The starting design is a 125-residue nanobody (VHH) modelled against an archaeal type II toxin-antitoxin mRNA interferase toxin of the RelE/StbE family. All structures and binding effects described here are computed, and none has been measured. Residues are numbered sequentially along each chain, without an antibody numbering scheme.

Target sequence: MKYKIKTTKPFEKDFKNSNKNIREIAINKIEKLRNNPHSFKRLHGSLKGKYSLRVGEYRIVYAIDDDKKEVILYCLSHRKKVYERV

Starting nanobody sequence: DVQLVESGGGLVNPGGSLRLSCAASGRTSRIKTMGWFRQAPGKEREFVVAINRDGSTEDAVSLEGRFTISRDNAKNTVYLQINSLRPEDTAVYYCASSTWSSTRLARYPLFQDYWGQGTLVTVSS

Predicted structure:
């Protein structure tokens, strides 16, 4: 059963501004979220309830809505800046 | 709550031309981009072309400009003109739409919100 991917304005901006290699890796990794979005790292603290998907030195922060079968992409941020982005 | 219906597919000779239509109905005011993908037998669905509300377009470079998209905003319809048809253009052609405005993201199937049922184009060999 596949989840629908939904984006946010910050994610779209981050994706457009990333280089081609990062975009290609991100697409491949996001496809995995459609099938098994719970299998990646859970975040804590100010990002409690969100998850992190590794894309090289970058991370996609996302949330899961199991009732709607949706994954919401919040940002594509360098791993050191994840908690500075919401 | 958006429905997309493709039409215009069929059997054509090599070198010929074909015009596909995709009509959108339902809550169409939320649509920001519309575009075309195709899927040949045994292959992955691939991007062809997309257009946003302001008329800007994104094309697959590998198709060498043989595929042209146009939009009639009053009818919520996009058209795909396919010229110089080749046997490798044989595929099911799918209309897709997105509620966000970036044609660069419109090239990725995973970011599409709505899909049509597809229309078959067969180029005889």
């Amino acid at each position: 059963m596949k989840y629908k991917i939904k984006t946010t304005k910050p994610f779209e901006k981050d994706f457009k501004n990333s280089n081609k290699n990062i975009r290609e890796i991100a697409i491949n990794k996001i496809e995995k979220l459609r099938n098994n979005p719970h299998s990646f790292k859970r975040l804590h603290g100010s990002l409690k309830g969100k998850y992190s998907l590794r894309v090289g030195e970058y991370r996609i922060v996302y949330a899961i809505d199991d009732d709607k079968k949706e994954v919401i992409l919040y940002c594509l941020s360098h791993r050191k800046k994840v908690y500075e982005r919401v | 709550d958006v429905q997309l219906v493709e039409s215009g597919g069929g059997l054509v000779n090599p070198g010929g031309s074909l015009r596909l239509s995709c009509a959108a109905s339902g809550r169409t005011s939320r649509i920001k981009t519309m575009g075309w993908f195709r899927q040949a037998p045994g292959k992955e669905r691939e991007f062809v072309v997309a257009i946003n509300r302001d008329g800007s377009t994104e094309d697959a470079v590998s198709l060498e400009g043989r595929f042209t998209i146009s939009r009639d905003n009053a009818k919520n319809t996009v058209y795909l003109q396919i010229n110089s048809l080749r046997p490798e253009d044989t595929a099911v052609y799918y209309c897709a739409s997105s509620t966000w405005s970036s044609t660069r993201l419109a090239r990725y199937p995973l970011f599409q919100d709505y899909w049509g049922q597809g229309t078959l184009v067969t180029v005889s060999s």

The nanobody engages through CDR3. Its Leu105, Tyr108, Leu110 and Phe111 cover a largely hydrophobic patch of the target, comprising helical Phe15, Ile27 and Ile30 and strand residues Ile5 and Thr7. At the margins, binder Trp100 meets target Thr7, binder Asp113 forms a salt bridge with target Lys4, and binder Arg104 lies against target Lys16. This design is the first baseline, and each mutant is built on and compared with the best design so far.

For Y108S, predicted binding deteriorates sharply relative to the baseline. Binder Tyr108 rests against target Phe15 and Ile27, whereas the serine mutant has no reliable placement. A small polar side chain probably cannot cover these hydrophobic residues as the ring does.

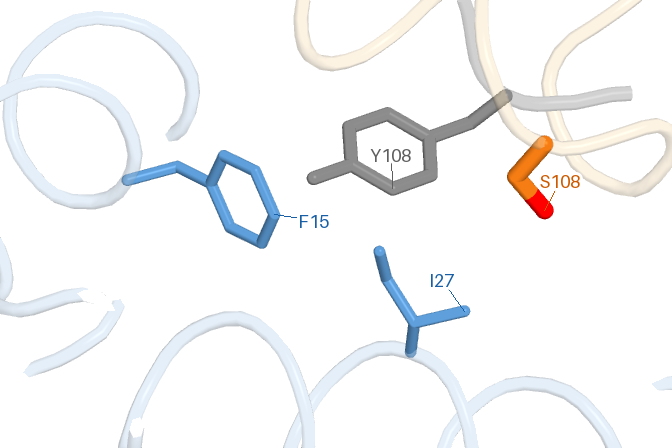
Y108S beside target Phe15 and Ile27, with the old side chain gray, the new one orange and target residues blue. The close-ups each come from a single predicted structure, whose polar contacts are dashed; the description keeps to bonds found in a majority of the models.

In predicted binding, the Y108L/F111L mutant is severely impaired. The original rings span target Phe15 and Ile27 (from Tyr108) and Ile5, Thr7 and Ile27 (from Phe111). With two leucines, the binder's position becomes uncertain. Hydrophobicity alone appears insufficient, although the two swaps cannot be separated.

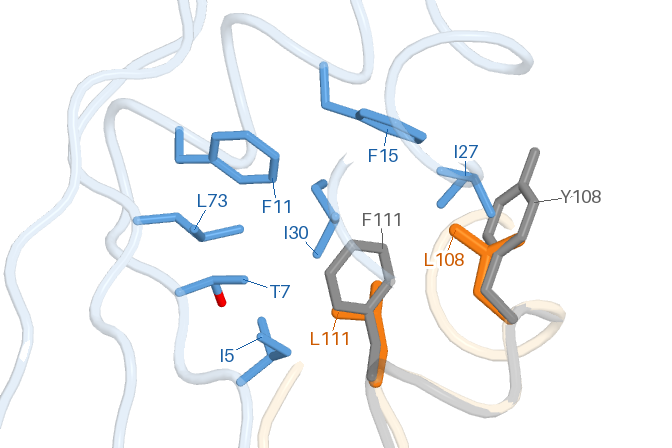
Y108L/F111L laid onto the earlier pose, near target Ile5, Phe15, Ile27 and Ile30.

The result for T99N/R104D/L110V is a large gain in predicted binding. Binder Asp104 forms a salt bridge with target Lys16, replacing a pairing of two positive charges. The smaller Val110 keeps target Ile30 and Glu31, gives up Ile5 and Ile27, and reaches Arg34, while position 99 makes no lasting contact before or after. Binder Phe111 adds target Ile30 and the Ser102 backbone hydrogen-bonds to target Glu12, though the Trp100 contact with Thr7 and the salt bridge to Lys4 lapse. Charge reversal is a plausible contributor but is not isolated. All three swaps enter the baseline.

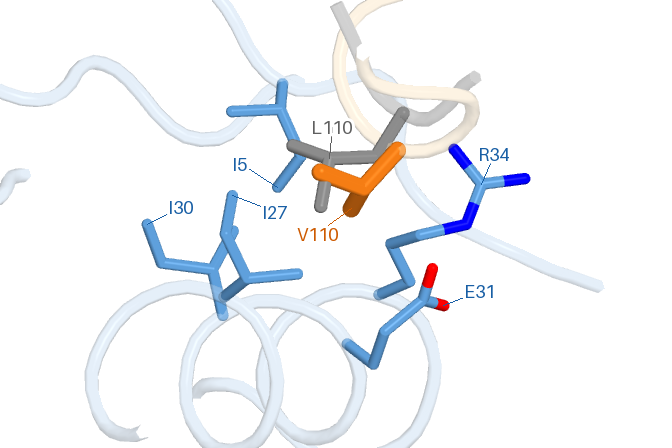
L110V among target Ile5, Ile27, Ile30, Glu31 and Arg34.

D104E/F111W amounts to a major downgrade in modelled binding. In the baseline, binder Asp104 pairs with target Lys16, and Phe111 nestles among target Ile5, Thr7, Phe11, Ile27 and Ile30. Both swaps preserve chemical character but add size, and no dependable pose emerges, suggesting limited room at one or both sites.

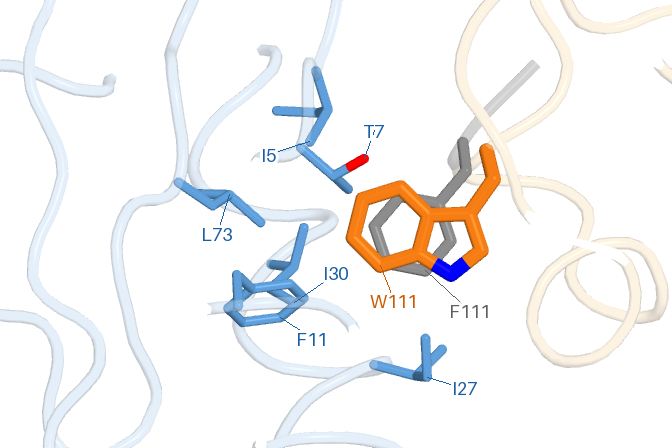
F111W among target Ile5, Thr7, Phe11, Ile27 and Ile30.

When the binder is altered by Y108M/D113W, its predicted grip loosens greatly. The swaps remove the binder's ring from target Phe15 and Ile27 and its acid from beside target Lys4. The mutant cannot be placed with confidence, so neither new side chain has contacts to interpret.

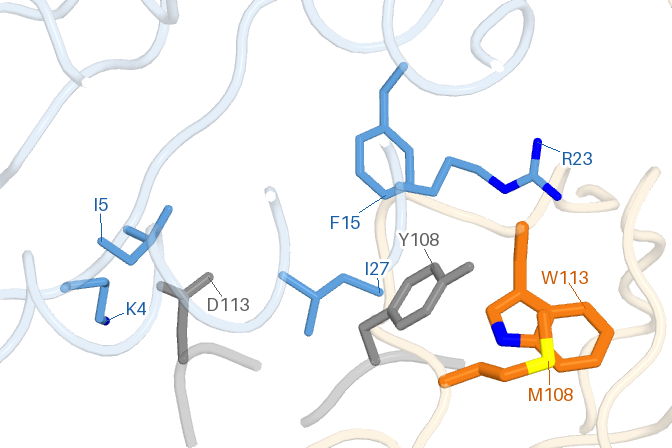
Y108M/D113W near target Lys4, Ile5, Phe15 and Ile27.

If L105Y/D113W is introduced, predicted binding goes down. Binder Leu105 touches target Thr7, Phe11, Glu12 and Phe15; tyrosine keeps only Phe15 of these, turning to Lys16 and hydrogen-bonding to its backbone. Binder Trp113 retains target Lys4 and adds Lys6 and a bond to the Ile5 backbone. Binder Trp100 also gains contacts, but Ser102 loses its bonds to target Glu12. The additions apparently fail to repay the losses.

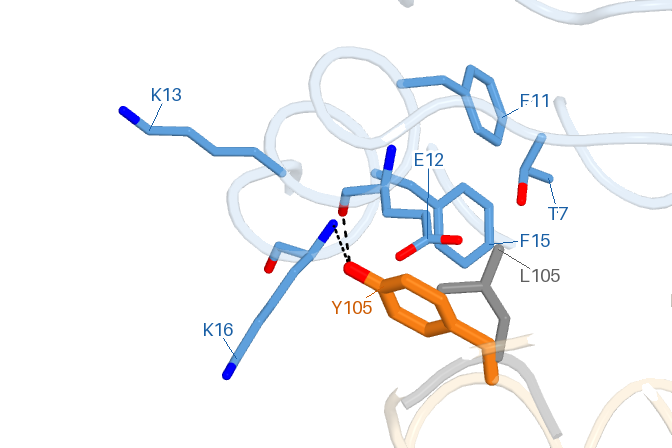
L105Y near target Thr7, Phe11, Glu12, Phe15 and Lys16.

For S102A/D104T/F111T, computed binding falls far below the baseline. The binder loses a hydroxyl that bonds to target Glu12, the charge that pairs with target Lys16, and the ring that fills the hydrophobic patch. No trustworthy pose remains, and any of these losses could be responsible.

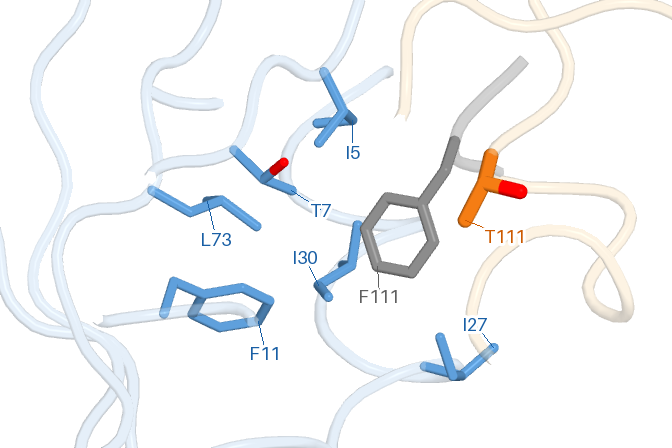
F111T among target Ile5, Thr7, Phe11, Ile27 and Ile30.

In modelled binding, the S101G/V110S/Y114H mutant is heavily impaired. In the baseline, binder Ser101 only grazes target Thr7 and Glu12, Val110 lies against Ile30, Glu31 and Arg34, and Tyr114 leans on Lys4. The mutant's placement is unresolved. Lost nonpolar surface at 110 or added flexibility at 101 may contribute.

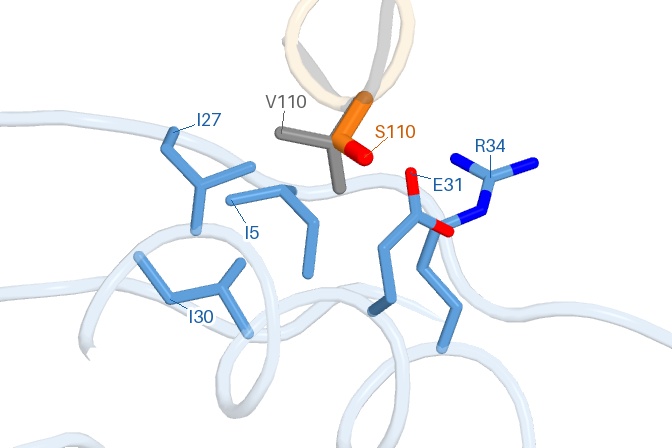
V110S laid onto the earlier pose, near target Ile30, Glu31 and Arg34.

The outcome for W100L is that predicted binding improves. The binder's tryptophan lies on target Lys6, whereas leucine settles against target Glu12. Neighbouring binder Ser101 now meets target Lys9 and bonds to Glu12 through its backbone, as Ser102 relinquishes its own bonds there. The smaller side chain may let this stretch of CDR3 seat better against the helix. The swap is carried forward.

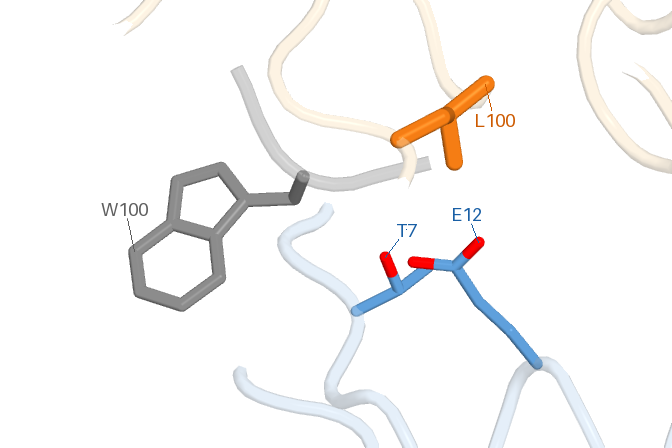
W100L near target Thr7 and Glu12, with the old binder laid onto the new pose.

S29F/S101G represents a downgrade in predicted binding. Binder position 29, in CDR1, makes no stable contact as either residue. Gly101 loses the serine's hold on target Lys9 and Glu12, and the salt bridge from binder Asp104 to target Lys16 also disappears. Since glycine could still form a backbone bond, the loss may reflect a more mobile loop.

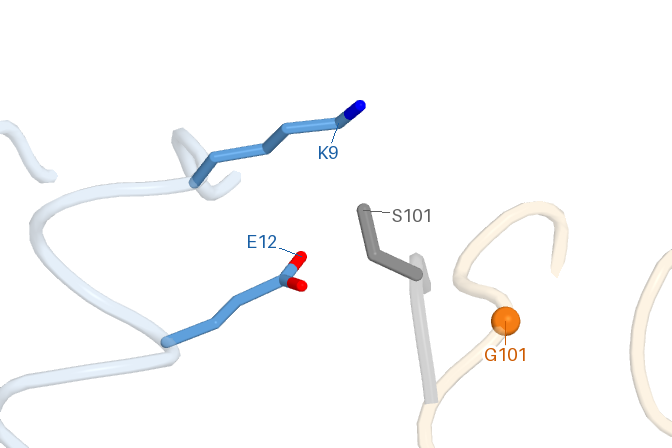
S101G near target Lys9 and Glu12.

With the binder altered by E58K/D104N, its computed grip is much looser. Position 58, in CDR2, has no steady partner before or after. Binder Asn104 resembles aspartate in size but lacks its charge, and merely brushes target Phe15 and Lys16 without a salt bridge. Binder Ser101 also releases target Lys9 and Glu12. The pattern suggests that the negative charge at 104 matters.

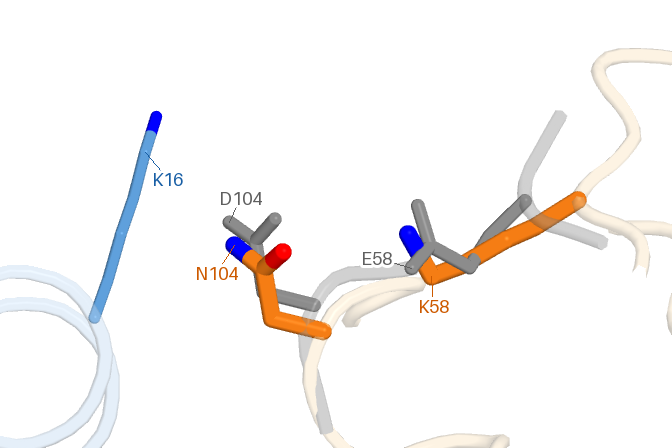
E58K/D104N, with target Lys16 drawn.

If E58K/T103V is made, predicted binding goes up. Neither binder position touches the target consistently, before or after, so direct contacts do not explain the gain. Elsewhere, binder Leu100 picks up target Thr7, and the Ser102 backbone regains its bond to target Glu12. Both swaps join the baseline. Because E58K is tolerated here, D104N is the likelier cause of the preceding mutant's decline.

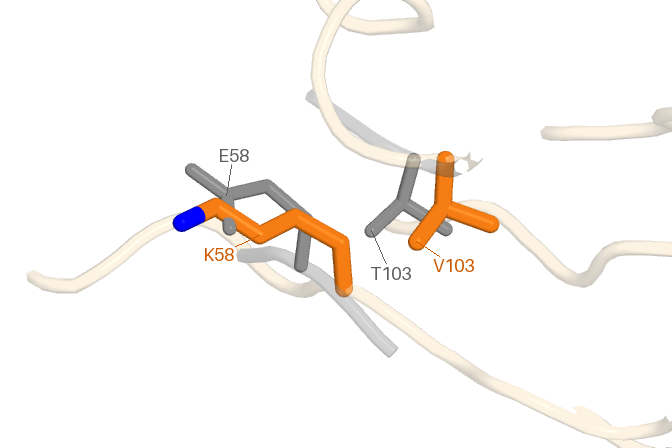
E58K/T103V, with no target residue close enough to be drawn.

For L100V/F111L, modelled binding deteriorates against this baseline. Binder Val100 scarcely reaches target Thr7 and Glu12, both of which leucine contacts. Binder Leu111 keeps target Ile5 but loses Thr7, Phe11, Ile27 and Ile30. Both replacements remain hydrophobic, yet appear too small to fill their sites.

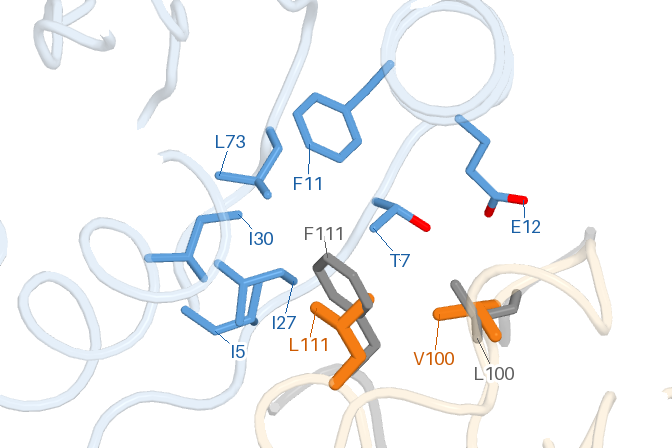
L100V/F111L near target Ile5, Thr7, Phe11, Glu12, Ile27 and Ile30.

In computed binding, the L100I/Y108S/D113Y mutant is strongly impaired. Binder Ile100 keeps target Thr7 but not Glu12, and Ser108 keeps Ile27 but not Phe15. Binder Tyr113 lies along target Lys4 and Ile5 and bonds to the Ile5 backbone, but forfeits the salt bridge that Asp113 now makes with Lys6. The binder's backbone bonds to target Glu12 also go. Y108S is very unfavorable alone in the starting design and may account for much of this.

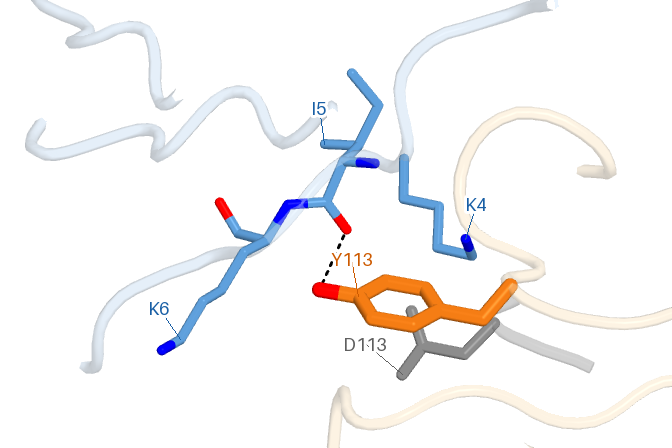
D113Y beside target Lys4, Ile5 and Lys6.

The finding for S101N/L105Y is a steep drop in predicted binding. Binder Asn101 loses the serine's contacts with target Lys9 and Glu12. Binder Tyr105 stays on target Glu12 and Phe15 and bonds to the Glu12 backbone, but lacks leucine's contact with Phe11, while Asp104 separates from target Lys16. Both Tyr105 mutants lose Phe11 at this position, hinting that the larger polar ring fits less deeply.

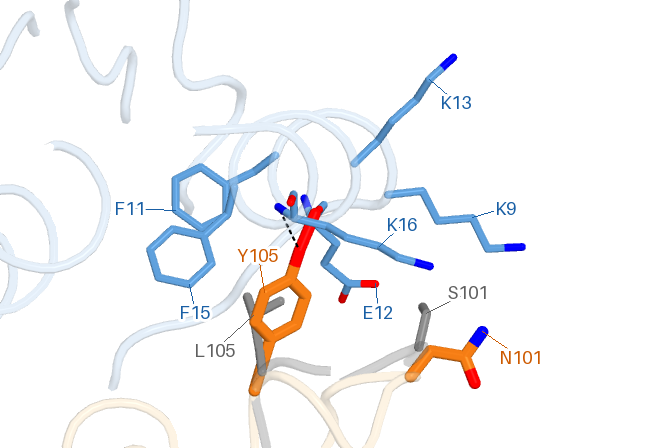
S101N/L105Y near target Lys9, Phe11, Glu12, Phe15 and Lys16.

Y108M is a major downgrade in predicted binding. The nanobody adopts a different pose, with Met108 against target Ile5 and Thr7 in place of Phe15 and Ile27. This isolated swap suggests that a flexible hydrophobic chain cannot position the loop as a flat ring does.

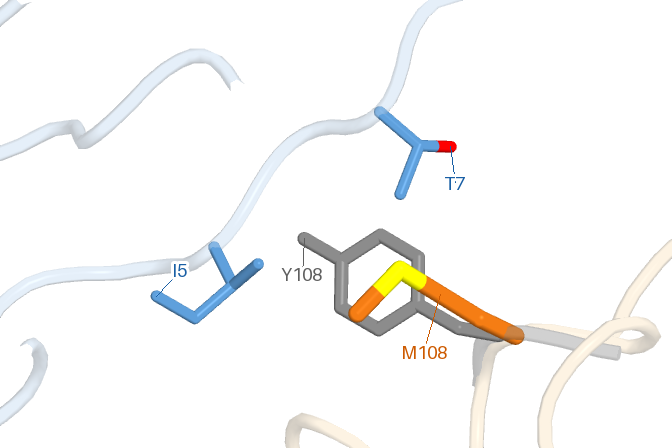
Y108M near target Ile5 and Thr7, with the old binder laid onto the new pose.

When the binder is altered by Y108H/Q112F, its predicted grip tightens. Binder His108 preserves the contacts with target Phe15 and Ile27, consistent with a preference for a ring. Binder Phe112 only skims target Arg34, where glutamine has no regular contact. Elsewhere, binder Arg30 in CDR1 forms a salt bridge with target Glu70, and binder Asn99 meets Lys6 and bonds to the Thr7 backbone. Some contacts with target Ile5, Glu12 and Arg34 lapse. The gain may come from this reseating and cannot be assigned to either swap. Both are retained.

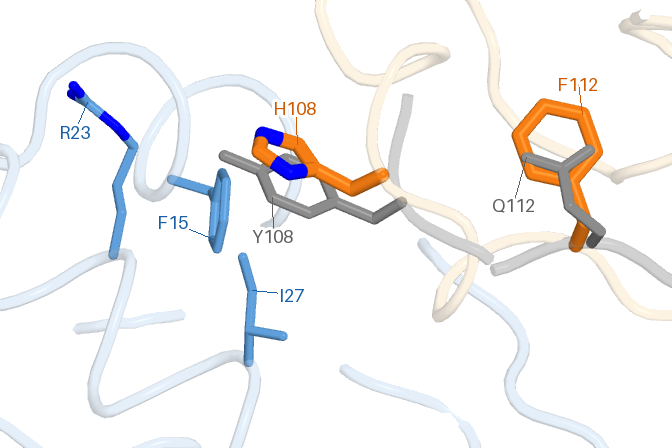
Y108H/Q112F near target Phe15, Arg23 and Ile27.

If N99L/L100Y/D104Y is introduced, computed binding goes down sharply. The pose shifts, and binder Leu99, whose side chain cannot reproduce asparagine's hydrogen bonding to target Thr7, only glances off Lys4. Binder Tyr100 leaves target Thr7 and Glu12 for Lys6 and a hydrogen bond to Glu70. Binder Tyr104 still touches target Lys16 but cannot form a salt bridge. Added bulk seems a poor substitute for matched polar pairs.

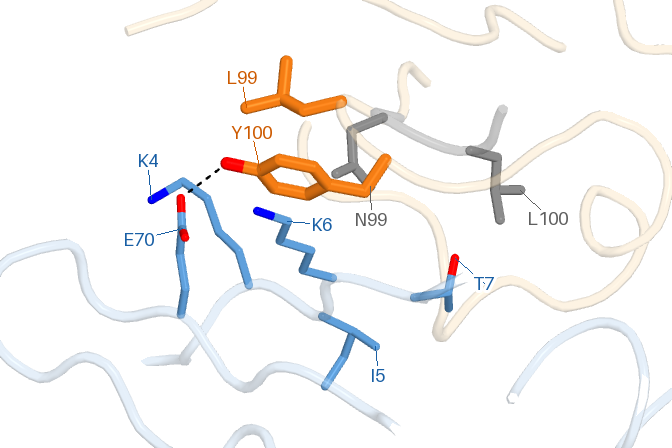
N99L/L100Y near target Lys4, Lys6, Thr7 and Glu70, with the old binder laid onto the new pose.

For S101V/L105K, predicted binding deteriorates greatly relative to the baseline. In an altered pose, binder Val101 moves from target Lys9 and Glu12 to Ile27. Binder Lys105 abandons leucine's site on target Glu12, Phe15 and Lys16, and only skirts Ile27, Asn28 and Glu31. A positive charge is probably ill suited to a position beside Phe15 and Lys16.

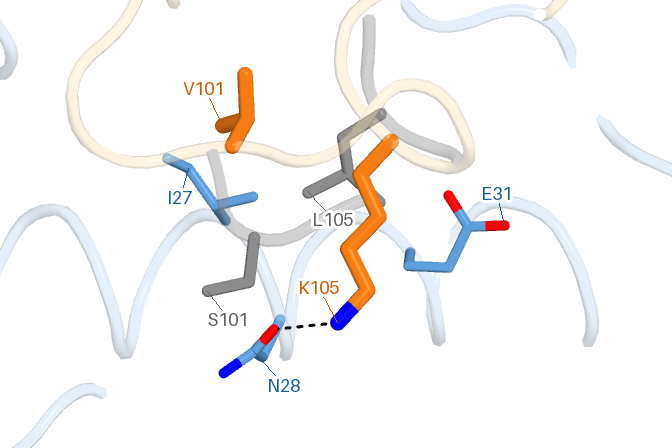
S101V/L105K near target Ile27, Asn28 and Glu31, with the old binder laid onto the new pose.

The best design overall carries E58K/T99N/W100L/T103V/R104D/Y108H/L110V/Q112F. It is predicted to bind far better than the starting nanobody, with a confidently modelled interface.

Final nanobody sequence: DVQLVESGGGLVNPGGSLRLSCAASGRTSRIKTMGWFRQAPGKEREFVVAINRDGSTKDAVSLEGRFTISRDNAKNTVYLQINSLRPEDTAVYYCASSNLSSVDLARHPVFFDYWGQGTLVTVSS

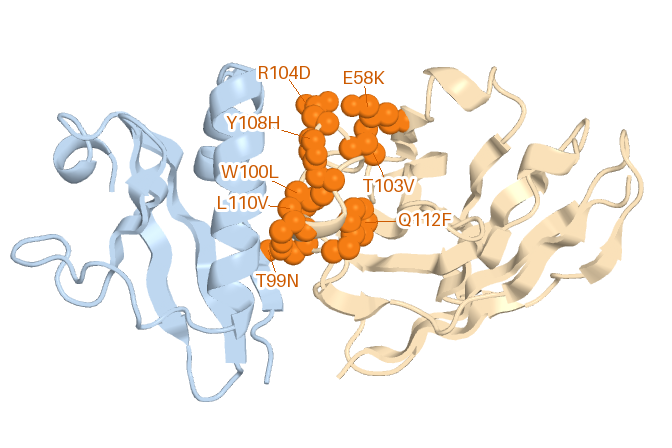
The final complex, with the target pale blue, the binder pale orange and side chains that differ from the start shown as orange spheres.

The predictions favor a CDR3 that covers the target's hydrophobic patch with closely fitted side chains. These are a ring at binder position 108 (histidine or tyrosine) against target Phe15 and Ile27, phenylalanine at 111 against Thr7, Phe11, Phe15 and Ile30, leucine at 105 against Glu12 and Phe15, and valine at 110 against Ile30 and Glu31. Leucine suits binder position 100, between target Thr7 and Glu12.

Around this core, the predictions favor complementary polar pairs: binder Asp104 with target Lys16, Asp113 with Lys6, Arg30 with Glu70, Asn99 with Thr7, and the Ser101 backbone with Glu12. They disfavor ringless residues at 108, tryptophan at 100, larger or smaller residues at 111, tyrosine or lysine at 105, and replacement of Ser101 or Asp104. The preferences at 100 and 108 have support from single swaps, whereas the others are inferred from combined mutants and modelled contacts.